Mutations in a minibinder designed against a peptidase A2 domain-containing protein

The target was a peptidase A2 domain-containing protein from Terrabacteria group bacterium ANGP1.

Target sequence: MPRYRYGRQHTPPAPVLPVRVGRPGAAPEIFFSALVDTGADISVLPLGLPAQLHLPAVGRLTVVGVEGPPRSLPLYAVEVSVNGYRVIARAVSLGTTPLIGRELINKMLMRFDGPKALLEVSFP

Starting binder sequence: MSYIAARDDDGFIVALNVRRDGREYDIYTDDNYAAIRMQLADGTRVFMLRQRGDTLTLTLSNGEEVTFDLRDYAEAN

A model of the two together, with the target as the first chain:
Amino acid sequence: MPRYRYGRQHTPPAPVLPVRVGRPGAAPEIFFSALVDTGADISVLPLGLPAQLHLPAVGRLTVVGVEGPPRSLPLYAVEVSVNGYRVIARAVSLGTTPLIGRELINKMLMRFDGPKALLEVSFP
Amino acid sequence: MSYIAARDDDGFIVALNVRRDGREYDIYTDDNYAAIRMQLADGTRVFMLRQRGDTLTLTLSNGEEVTFDLRDYAEAN
Repeated sequence: MPRYRYGRQHTPPAPVLPVRVGRPGAAPEIFFSALVDTGADISVLPLGLPAQLHLPAVGRLTVVGVEGPPRSLPLYAVEVSVNGYRVIARAVSLGTTPLIGRELINKMLMRFDGPKALLEVSFP
Repeated sequence: MSYIAARDDDGFIVALNVRRDGREYDIYTDDNYAAIRMQLADGTRVFMLRQRGDTLTLTLSNGEEVTFDLRDYAEAN
């Protein structure tokens, strides 16, 4: 089962996954680390990424954070690769921390080992 | 010494060690267990990288973009 150290870019360290992303049907072009966030319904891409990759807009989504007003944002389709497993996901683009939301999490088996700061991930 | 350390089966950079303009770029994008590092040697983080053909663009935590032509560097393997 692949293992990933928690990301120290967060305080305290947090479970992150390295992801490659691209336009659906194209080779992935962009790599970044995304926070595994079971509190998020949908994934969040870095700001500007949909334009860079020419991602298709597939709807709109109202996003509600802990604070601030609800925001209506375009919903994009994006191809995501994690450890060689590729899937098309839906995401919004925000200037906040990139997130892996429950739509993607629910396709994975995850084990969080907090004392060792390790995340184990497999795809059934 | 500046060089590309490794690529995956799709040609995507998985390890990079390059010195340029007084900086050392020591980046690992391998998503296996060992080490996922996206930092410059001076502690500045790489927030994101984009590879398109032989052009690699890094977006740094301070908003700076740095671009490499991968054909200018020898591969380690």

All structures and changes in binding were computed predictions, not laboratory measurements.

(1) A34P/R45W changed two binder loop residues: A34 had no stable target contact, and R45 lay against target Q9. The calculation strongly favored the variant, which became the parent. W45 packed on target R8 as well as Q9, while P34 remained free. The indole may suit this loop because it offers a broad surface without placing positive charge near R8, although proline could also have helped by stiffening the binder.

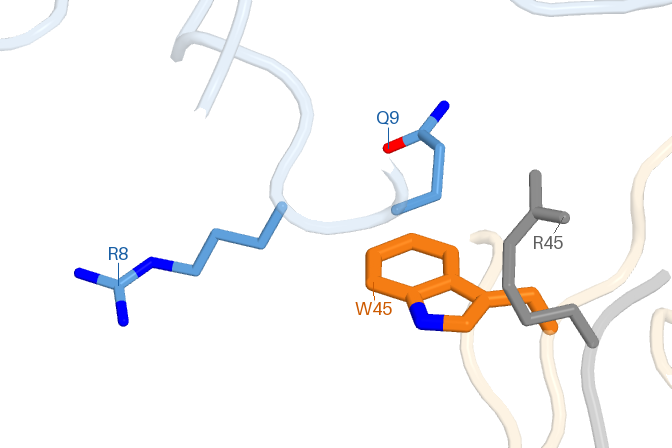
R45W beside target R8 and Q9, with the old side chain in gray, the new one in orange and target residues in blue. In every panel, a dashed line is a polar contact in that particular model; the description keeps to bonds found in a majority of the models.

(2) R50L/Q51N altered the binder's fourth strand, where R50 packed on target I30 and hydrogen-bonded to target Q52, and Q51 paired its backbone with target E29. This variant was strongly disfavored, and no reliable pose emerged. Leucine cannot supply a side-chain hydrogen bond and asparagine is a poorer strand former than glutamine, so either may have contributed.

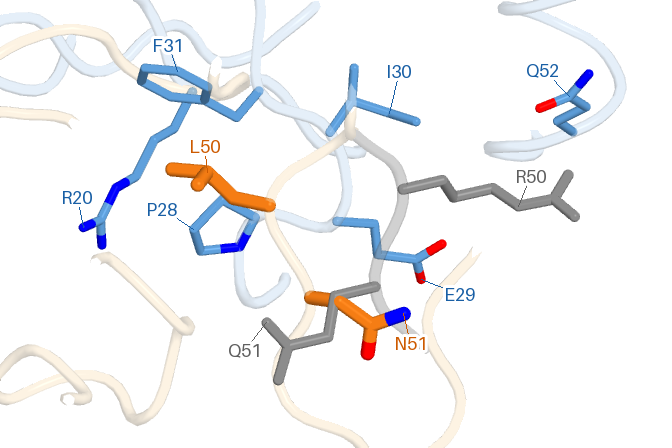
R50L/Q51N laid onto the parent's pose, near target E29, I30 and Q52.

(3) D8S/F12M/I13K/L49K replaced three loop residues and a strand residue. D8 formed a salt bridge with target R20, which I13 grazed, and F12 lay against target R20, P28, E29 and F31. Binder L49 packed on F31 and hydrogen-bonded to its backbone. The calculation strongly disfavored the set and could not place the binder confidently. Removing an acid and adding a lysine near R20 may have been costly, as may the loss of hydrophobic cover on F31.

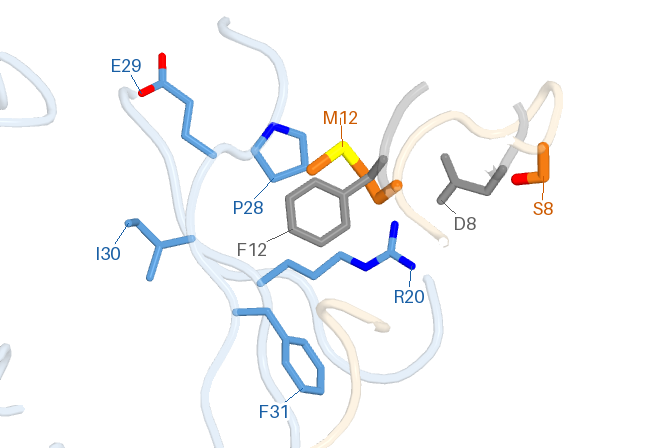
F12M and D8S laid onto the parent's pose, near target R20, P28 and F31.

(4) D10P/F12M/D30N/R50K involved D10, which formed a salt bridge with target R86, and D30, which skimmed target R20. It also replaced F12 and R50, with their respective contacts to target R20, P28, E29 and F31 and to I30 and Q52. The variant was heavily disfavored, with its binding mode left uncertain. It removed acids near target arginines, a plausible cost that could not be separated from the other mutations.

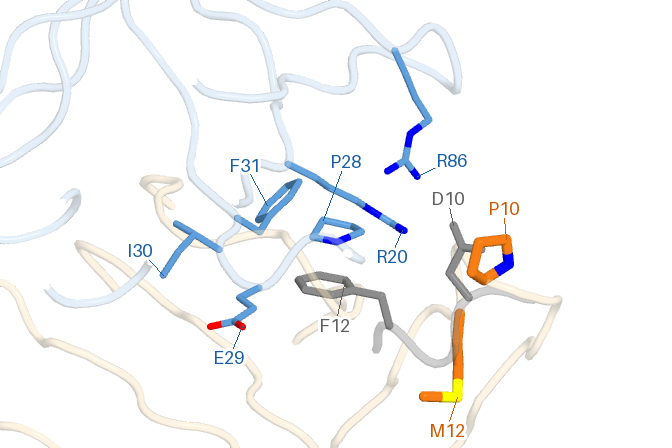
F12M and D10P laid onto the parent's pose, near target R20, F31 and R86.

(5) F12M/L49K combined two of the earlier mutations, both at binder residues resting on target F31. This pair, too, was strongly disfavored and gave no dependable pose. The other mutations in variant 3 were therefore not needed for a large predicted loss. A flexible methionine and a charged lysine probably covered this aromatic patch poorly, though their shares were unresolved.

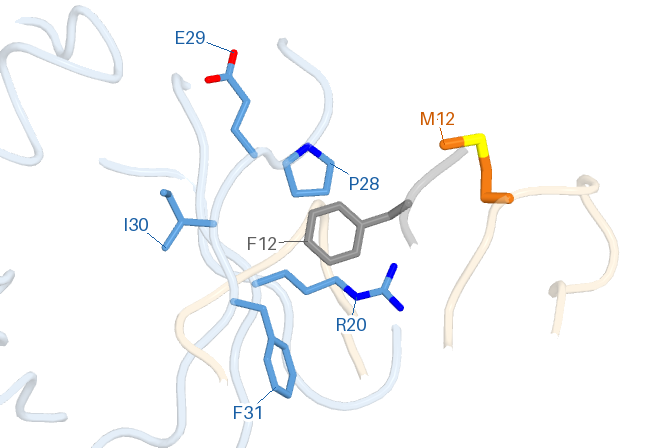
F12M laid onto the parent's pose, near target R20, P28 and F31.

(6) T29P/Q51R changed loop residue T29, which touched target F31, and strand residue Q51, whose backbone bonded to target E29. The calculation disfavored it by a wide margin, and no trustworthy pose was obtained. Proline may have distorted the loop, but the effect of arginine was unknown.

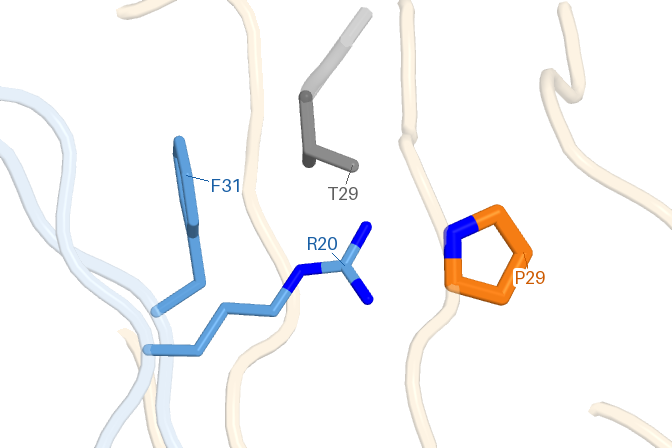
T29P laid onto the parent's pose, near target R20 and F31.

(7) T29A alone trimmed the threonine that lay against target F31. It was strongly disfavored. The binder shifted, leaving A29 without a stable contact, and binder I36 moved from target P18 to F31. New salt bridges, from binder D30 to target R5 and binder R50 to target E29, evidently did not compensate. In this parent, threonine may have helped hold the pose.

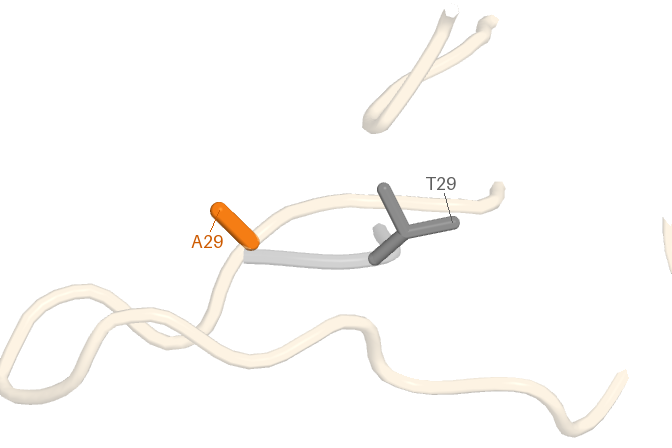
T29A, with the parent binder laid onto the new pose and no target residue close enough to draw.

(8) D10N/R50Q neutralized the binder's acid paired with target R86 and its arginine contacting target I30 and Q52. The calculation disfavored this variant. N10 had no lasting contact, and Q50 still packed on I30 but no longer bonded to Q52. The lost charge pair, the shorter reach of glutamine, or both could explain the result.

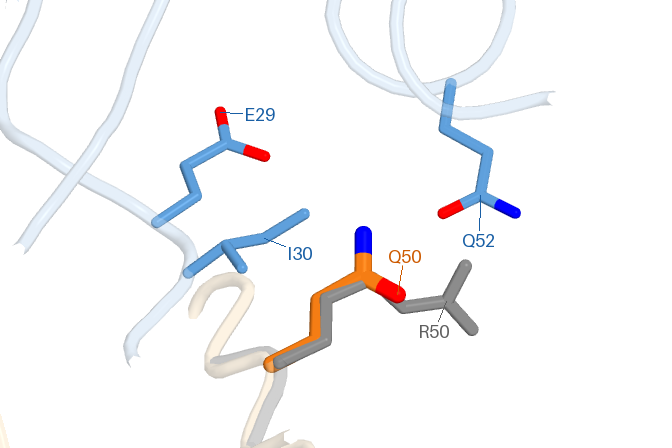
R50Q beside target E29, I30 and Q52.

(9) D31E/N32H/A35E/A74P changed four binder loop residues. D31 only brushed target R3 and Y4, and the others had no stable contacts. The variant was favored and became the parent. E31 formed a salt bridge with target R20, packed on P18 and N83, and hydrogen-bonded to Y4, S81, N83 and G84. H32 rested on target N83, E35 paired with target R5, and P34 gained a backbone bond to R5, while P74 made no contact. The reach of the glutamates toward target arginines probably helped, but no mutation was isolated.

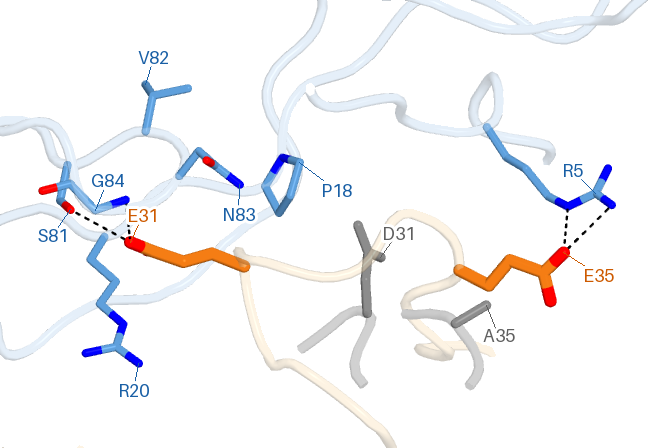
D31E and A35E near target R5, R20, S81 and N83, with the parent binder laid onto the new pose.

(10) I27V shortened a residue in the binder's third strand that had no stable target contact. It was neither favored nor disfavored, and the parent was retained. V27 also stayed clear of the target, and contacts elsewhere changed little. A similar branched side chain was apparently tolerated here.

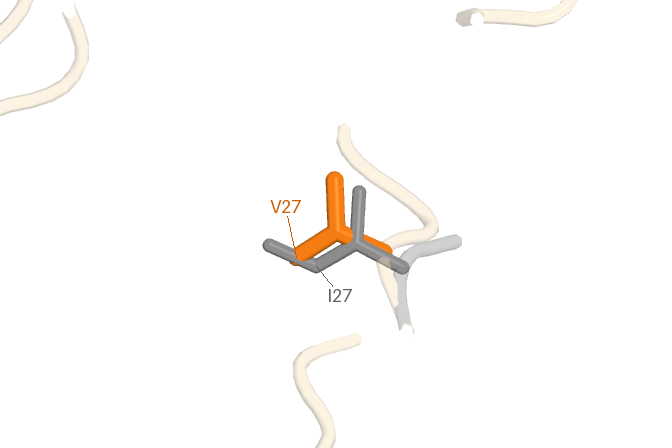
I27V, with no target residue close enough to draw.

(11) H32N/E35A/W45P/L49I replaced the binder residues contacting target N83, R5, R8 and Q9, and F31, respectively. The calculation strongly disfavored the combination. N32 barely reached N83, A35 and P45 lost their contacts, and I49 kept the backbone bond to F31 but not the packing. Binder E31 also lost hydrogen bonds, including that to target S81. The penalty may have reflected these accumulated losses.

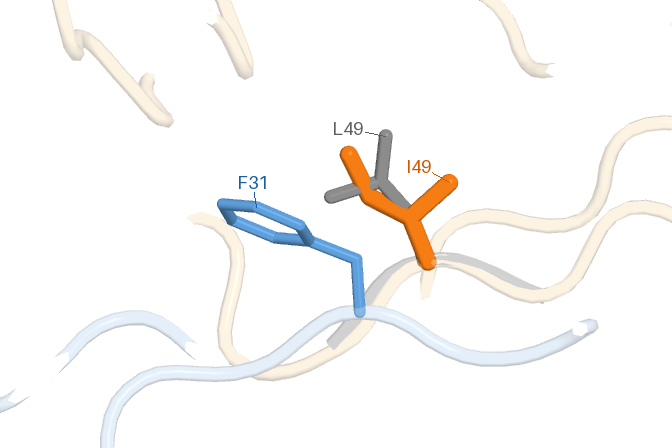
L49I beside target F31.

(12) T29A was tried in the newer parent, where T29 still touched target F31. This time it was favored and carried forward. A29 stayed on F31, and binder E31 gained packing on target V19 and F31. Binder F12 exchanged target F31 for A27, and D8 lost its salt bridge with target R20. With the loop possibly better anchored since variant 9, alanine may have made room for E31 without unseating the binder.

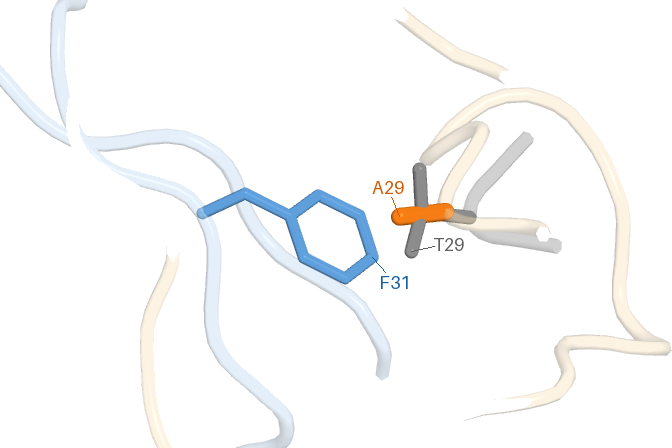
T29A beside target F31.

(13) F12R/E31D/H32N/L49I changed F12, then on target R20, A27 and P28, and E31, which packed on target V19, R20 and F31 and bonded to S81, N83 and G84. H32 grazed target N83 and G84, and binder L49 paired with F31. The variant was strongly disfavored. R12 brought positive charge close to R20, and D31 formed a salt bridge with R20 but lost the hydrogen bonds. N32 and I49 preserved their predecessors' contacts, making repulsion and the shortened acid the likelier causes.

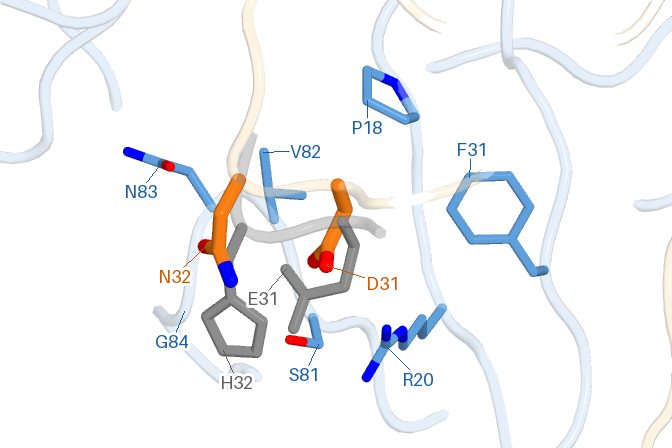
E31D and H32N near target R20, S81, N83 and G84.

(14) E31D/I36K altered the glutamate lying between target R20 and the S81–G84 segment, together with the loop isoleucine on target P18 and F31. The calculation came out strongly against it. D31 paired with R20 and kept the S81 bond and backbone pairing with N83, but lost the further bonds to N83 and G84. K36 only skimmed target R5, V16, P18 and S33. Shorter reach may have mattered, as may replacing hydrophobic packing with a positive charge near R5.

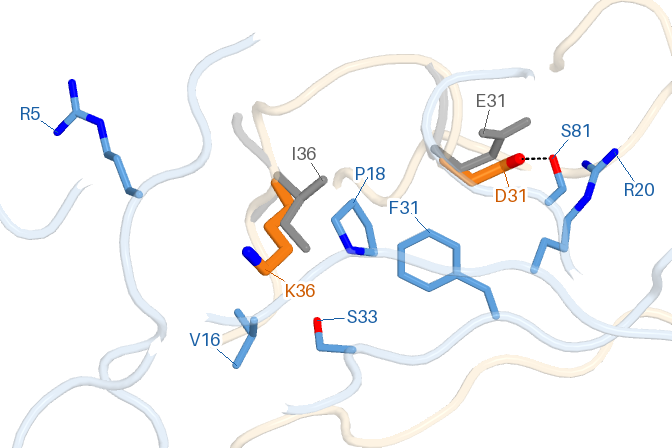
E31D/I36K near target R5, P18, R20, F31 and S81.

(15) L49I/R52D changed the binder's fourth strand, where L49 paired with target F31, and R52 formed a salt bridge with target E29 and bonded to the backbone of target Q52. It was heavily disfavored. The pose shifted, D52 made no stable contact, and binder R50 lost its bond to target Q52. Because I49 kept its contacts, charge reversal near E29 was the more likely cause, although a cost from isoleucine was not excluded.

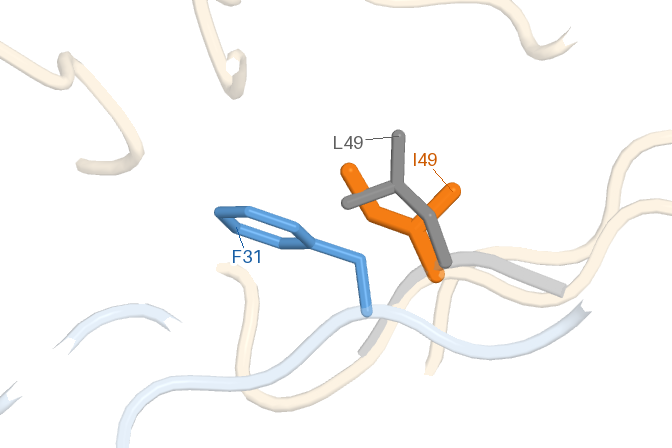
L49I beside target F31.

(16) I13V/T67V changed loop residue I13, which grazed target R20, and T67, a sixth-strand residue with no stable target contact. The calculation favored the pair, and it was adopted. Neither valine added a contact, and binder E31 lost its bond to target G84, so the contacts did not explain the gain.

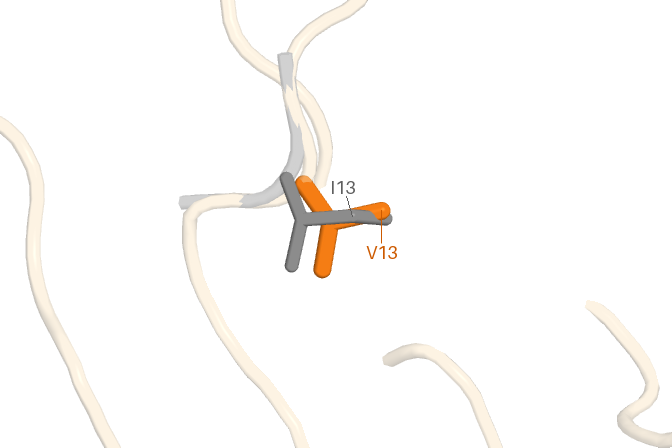
I13V, with no target residue close enough to draw.

Variant 16 was the best design, carrying I13V/T29A/D31E/N32H/A34P/A35E/R45W/T67V/A74P. It was strongly favored over the starting binder, and its interface was predicted with confidence.

Final binder sequence: MSYIAARDDDGFVVALNVRRDGREYDIYADEHYPEIRMQLADGTWVFMLRQRGDTLTLTLSNGEEVVFDLRDYPEAN

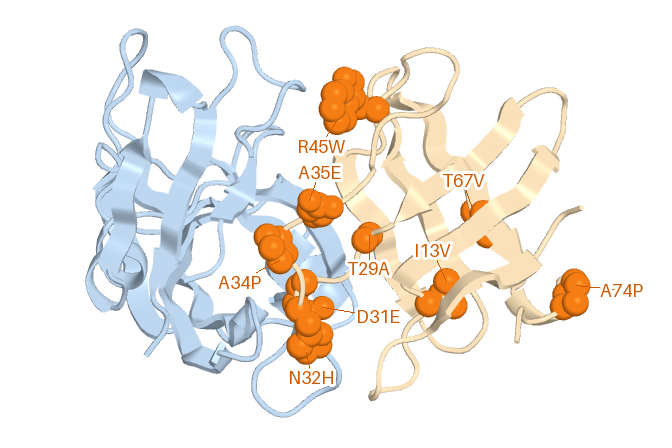
The final complex, with the target in pale blue, the binder in pale orange and side chains differing from the start as orange spheres.

Overall, the predictions favored a binder strand paired with the target's E29–F31 edge through the backbones of binder L49 and Q51, with M48 packed on target I30 and F32. Arginines at binder positions 50 and 52 supplied bonds to target Q52 and a salt bridge to E29. Target F31 was best covered by nonpolar side chains from binder A29, I36, M38 and L49, with alanine favored at 29 only after the neighboring loop had changed. The favored designs also placed glutamate at binder position 31 to reach target R20 and S81, phenylalanine at 12 against target R20 and P28, and tryptophan at 45 against target R8 and Q9.

The predictions argued against positive charge near target R20, an acid facing target E29, lysine in the packing around target F31, and shortening binder E31 or replacing R50. These preferences came from combined mutations, so they were firmer for each patch than for any single residue.